# Substitutions in a nanobody against a LEA-2 domain protein

The target is Late embryogenesis abundant protein LEA-2 subgroup domain-containing protein.

Target sequence: MAAIPVNIVVDRHANFDVTFFITNKDGTPLNMVGYTGEAHFKKSYSATASVQVPLVFVNRTSGEIGISMTGAETGVLDRRRYVYDILLESPQGYKTRVIEGIVEVNPGVSS

Starting nanobody, numbered sequentially along the chain: QLQLVESGGGLVQPGGSLRLSCEASGFSVGISAMGWYRQAPGKQRELVAFINTRGNIYYADSVKGRFTISRDNAKNTVYLQMNSLRPEDTAIYYCAKFSPTEGGYAYIYLPYWGKGTPVTVSS

All structures and effects on binding described here come from computer prediction, not laboratory measurement.

1. Is A106S, in the binder's CDR3 loop, a help, a hindrance, or neither? A hindrance, by prediction. A106 only grazes the target's I4, I22, T23 and K25, yet with serine the binder cannot be placed reliably. A hydroxyl may be unwelcome beside those isoleucines, but such faint contacts leave the cause unclear.

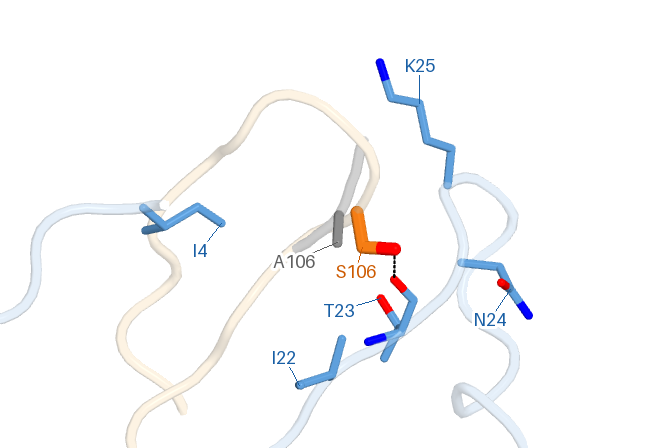
A106S near target I4, I22, T23 and K25, with the old side chain gray, the new one orange and target residues blue. In every panel, a dashed line is a polar contact in that particular model; the description keeps to bonds found in a majority of the models.

2. Would F98V in CDR3 make the binder better? Probably not; it looks far worse than the start, which remains the running best. F98 rests against the target's F21, and the valine variant has no dependable modelled fit. Valine is probably too short to replace a contact between aromatic rings.

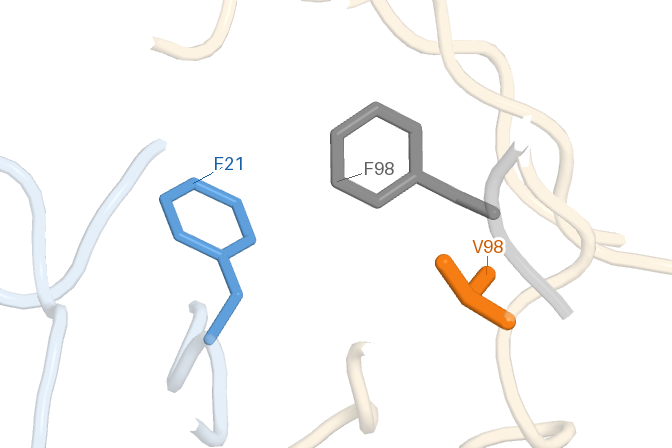
F98V beside target F21.

3. Does Y107R in CDR3 represent an improvement in binding? No, a large predicted regression. Y107 hydrogen-bonds backbone to backbone with the target's T23 and lies against its K25. Arginine yields no convincing complex, perhaps because it brings a positive charge up to that lysine.

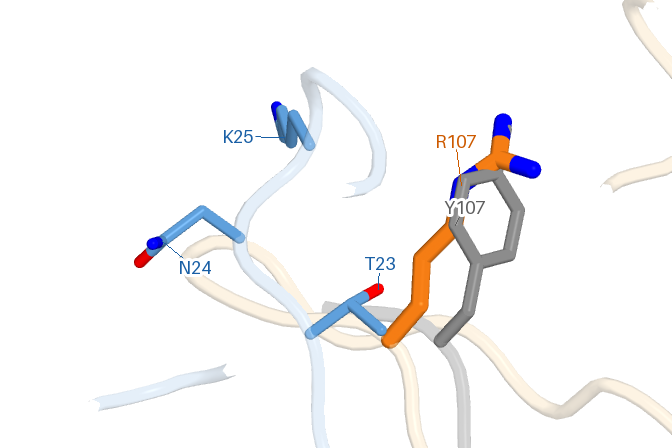
Y107R with target T23, N24 and K25.

4. Assume N52Q + Y105M is introduced. Is binding predicted to drop? Yes, steeply. In CDR2, N52 only brushes target G27, while Y105 in CDR3 sits against target M1, I4 and V98 and hydrogen-bonds to the V98 backbone. The variant's placement is uncertain, and the blame cannot be divided between the substitutions.

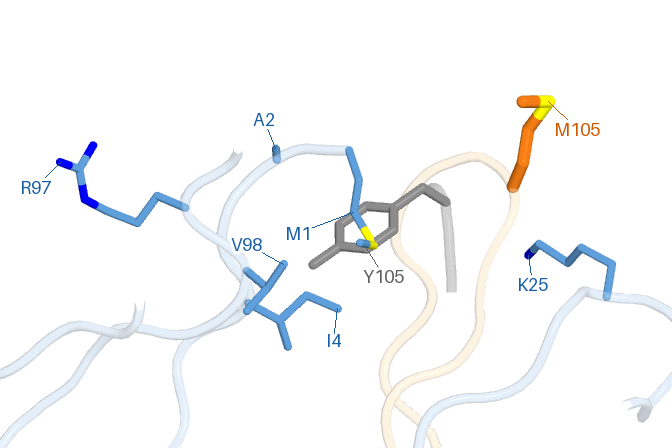
Y105M among target M1, I4, K25 and V98.

5. Does the Y107F variant still hold onto the target as well as before? No, it is expected to hold on less well. Phenylalanine retains the ring that lies along target K25, but no clear binding arrangement emerges. Only the hydroxyl is missing, which suggests that an oxygen is useful near the lysine.

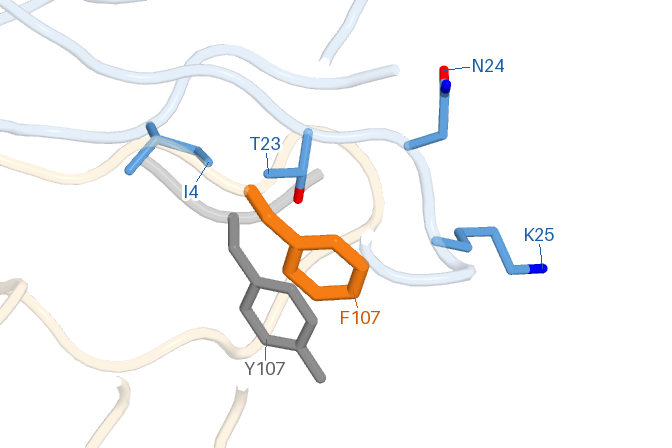
Y107F with target I4, T23 and K25.

6. What is the verdict on G104E in CDR3: help, hindrance, or neither? A large predicted help, and this variant becomes the running best. Glycine only skims target K25, and glutamate only skims target A2 and K25, while the binder's Y105 loses its hydrogen bond to target V98. These contacts do not explain the gain, though attraction between glutamate and lysine may contribute.

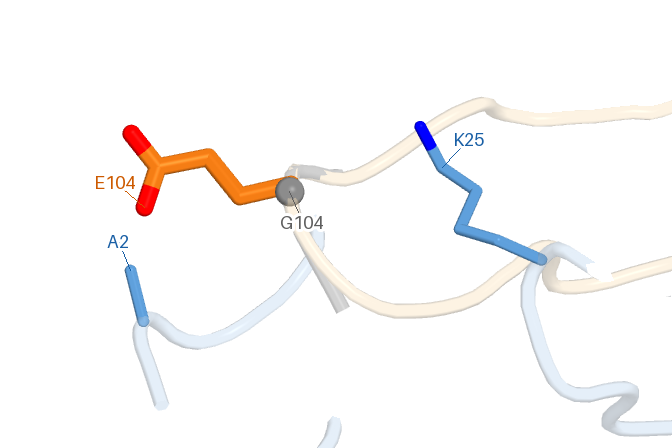
G104E near target A2 and K25.

7. Would adding Y105I make the binder better? Probably not; it looks far worse. In the running best, Y105 leans on target M1, whereas the isoleucine variant finds no settled position. A side chain that branches right beside the backbone may suit this part of the loop poorly.

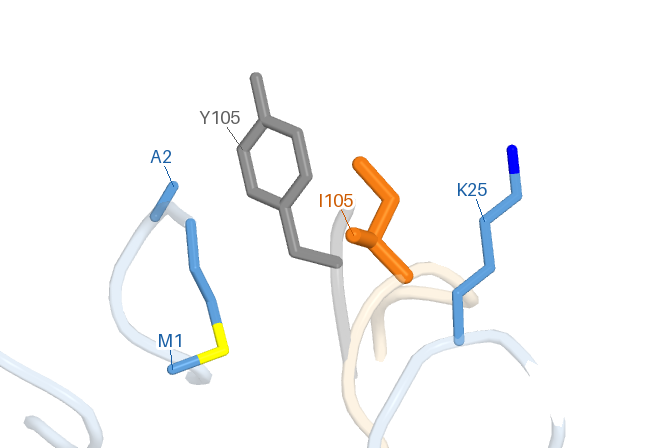
Y105I with target M1, A2 and K25.

8. Does Y107L improve on the running best? No, the prediction is a large regression. Tyrosine pairs with the backbone of target T23 and rests on target K25, but leucine gives no trustworthy complex. With neither a ring nor a polar tip, it plausibly offers the lysine even less than phenylalanine does.

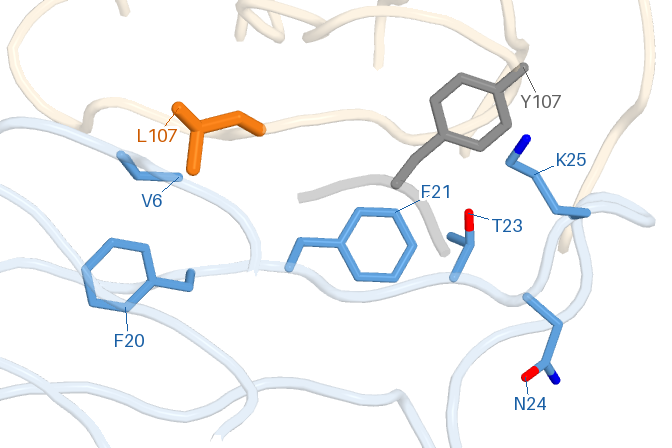
Y107L laid onto the earlier design's pose, with target F21, T23 and K25.

9. Suppose T101Y + Y107D goes into CDR3. Is binding predicted to drop? No, it is predicted to rise, and both substitutions join G104E in the running best. Position 101 shifts its contact from target I4 to V6. D107 keeps the backbone bond to target T23 and the contact with target K25, adding a salt bridge to that lysine. Meanwhile, the binder's E102 gives up its own bridge to K25, and its Y58 leaves target S62. The new charge pairing looks sensible, but either substitution could contribute.

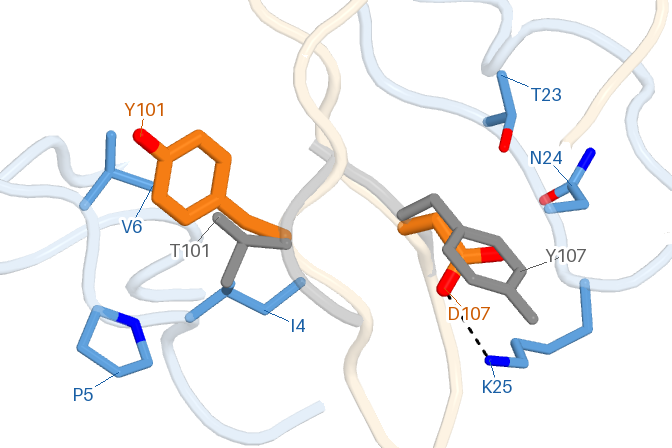
T101Y + Y107D with target I4, V6, T23 and K25.

10. With Y101Q, does the binder hold on as well as before? No, its predicted hold is weaker. Glutamine still meets target V6, as tyrosine does. The difference probably lies in the quality of that contact, since a broad ring covers a valine better than a flexible polar side chain.

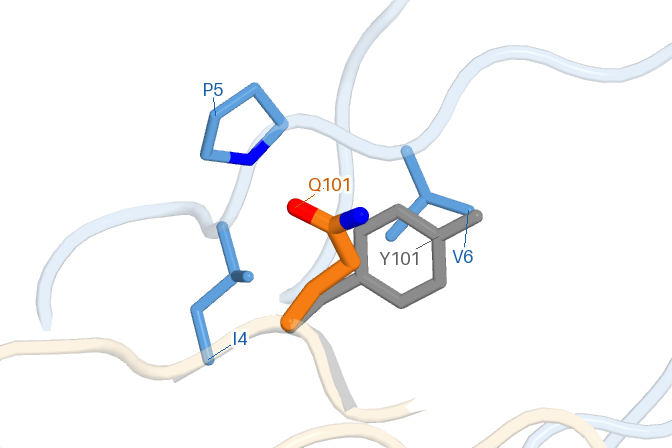
Y101Q beside target I4, P5 and V6.

11. Does Y101F + L110R help, hinder, or do neither? It hinders predicted binding. F101 preserves the contact with target V6, but further along CDR3, arginine trades leucine's contacts with target V6 and F20 for one with V18. A charge in this hydrophobic patch is the likelier problem, although the loss of tyrosine's hydroxyl is not tested separately.

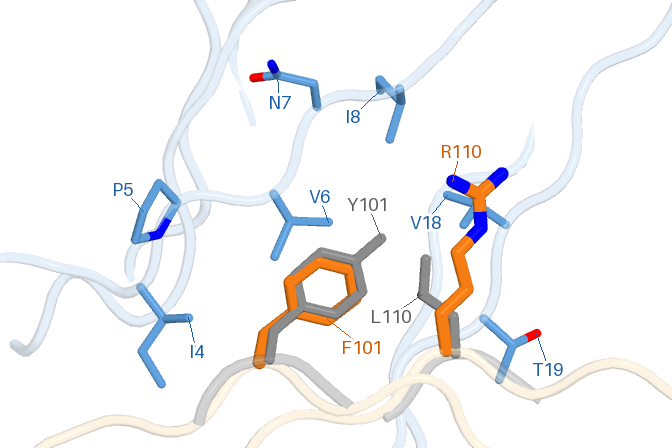
Y101F + L110R with target I4, V6, V18 and T19.

12. Would I108M in CDR3 make a better binder? Probably not; it looks worse. I108 nestles among target I4, V6, F20, I22 and I99, and methionine reaches all of these except V6. Both side chains are hydrophobic, so isoleucine's compact, branched shape seems to matter.

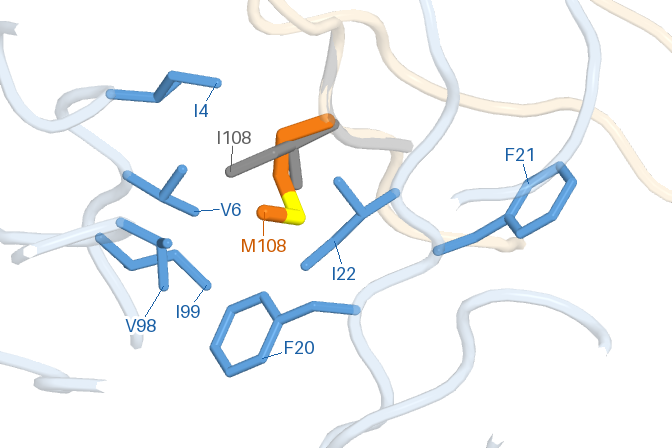
I108M among target I4, V6, F20, I22 and I99.

13. Is N52D + D107P an improvement? No, a large computed regression. Position 52 still hardly reaches target G27. Proline maintains backbone bonding with target T23 but loses both the packing and the salt bridge with target K25. The binder's G103 also loses its hydrogen bond to K25, and its L110 leaves target V6. New contacts from binder Y101 to target I4 and binder I108 to target V98 do not compensate. Releasing the lysine is a plausible cause, though N52D may share the blame.

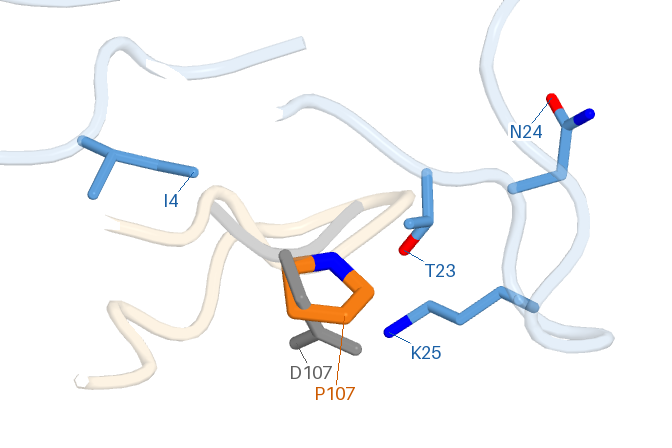
D107P with target I4, T23 and K25.

14. Assume Y58W + Y109I is introduced. Is binding expected to fall? Yes, sharply. Y58 in CDR2 rests on target P29, while Y109 in CDR3 pairs with the backbone of target F21 and lies across F21 and T23. The variant cannot be positioned with any certainty. Losing the ring at 109 could be costly, but so could the added bulk at 58.

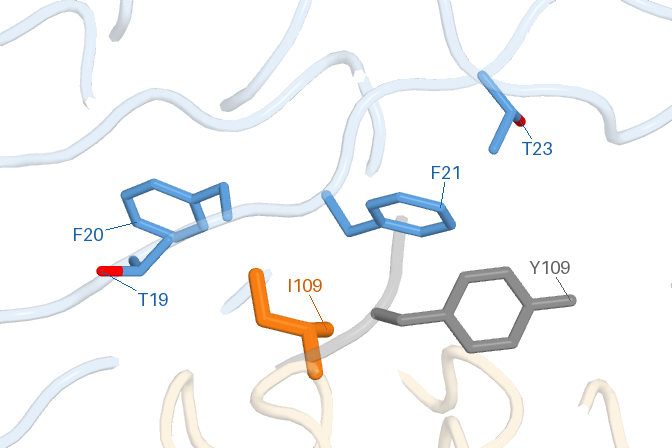
Y109I with target T19, F20, F21 and T23.

15. Does the L110I variant hold on as well as the running best? Yes, and it is predicted to hold better, so L110I is carried forward. Leucine contacts target V6 and F20, whereas isoleucine contacts V18 and F20. Moving the branch point apparently fits the same hydrophobic bulk more neatly against the target's strand.

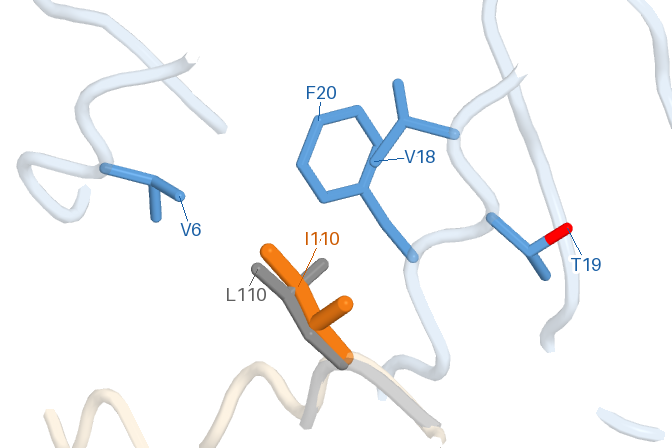
L110I with target V6, V18 and F20.

16. Is Y105L a help, a hindrance, or neither? Neither, really: predicted binding stays about level, and the running best keeps its tyrosine. By now Y105 only grazes target M1 and K25, and leucine settles against M1. The ring seems dispensable here. The contrast with Y105I could reflect side-chain shape or the substitutions adopted since.

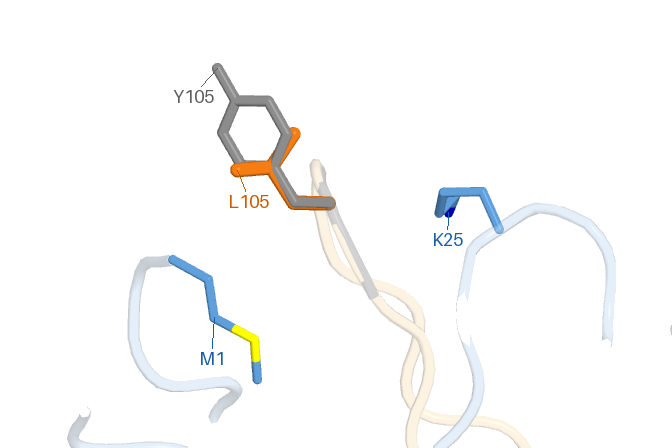
Y105L near target M1 and K25.

17. Would Y58W + F98W make the binder better? Probably not; it looks far worse. W58 still meets target P29 and W98 still meets target F21, but the binder's P111 loses touch with target T19. The larger rings may nudge the interface out of alignment, though neither is tested alone.

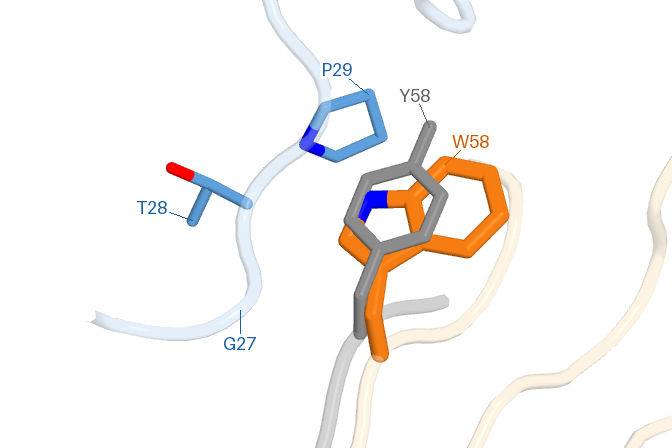
Y58W beside target G27, T28 and P29.

The best design overall carries T101Y + G104E + Y107D + L110I and is predicted to bind far better than the start.

Its sequence: QLQLVESGGGLVQPGGSLRLSCEASGFSVGISAMGWYRQAPGKQRELVAFINTRGNIYYADSVKGRFTISRDNAKNTVYLQMNSLRPEDTAIYYCAKFSPYEGEYADIYIPYWGKGTPVTVSS

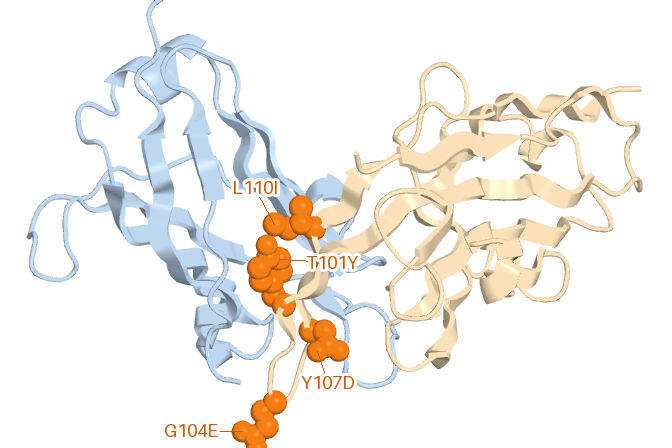
The whole final complex, with the target pale blue, the binder pale orange and side chains that differ from the start as orange spheres.

The predictions favor a binder whose CDR3 runs alongside the target strand from V18 to T23, with binder positions 107 and 109 bonding to the backbone of target T23 and F21. They favor isoleucine at binder 108, against target I4, F20, I22 and I99, and at 110, against target V18 and F20. In the best model, the binder's L47, F50, F98 and Y109 gather around target F21, while its Y101 and Y58 lay rings on target V6 and P29.

Around target K25, the predictions favor acidic side chains: glutamate at binder 104, which helps on its own, and aspartate at 107, whose gain comes together with Y101. They argue against arginine or purely hydrophobic side chains at 107, serine at 106, valine at 98, glutamine at 101, isoleucine at 105 and methionine at 108. Arginine at 110, isoleucine at 109 and tryptophan at 58 or 98 also look best avoided, although that evidence comes only from paired substitutions.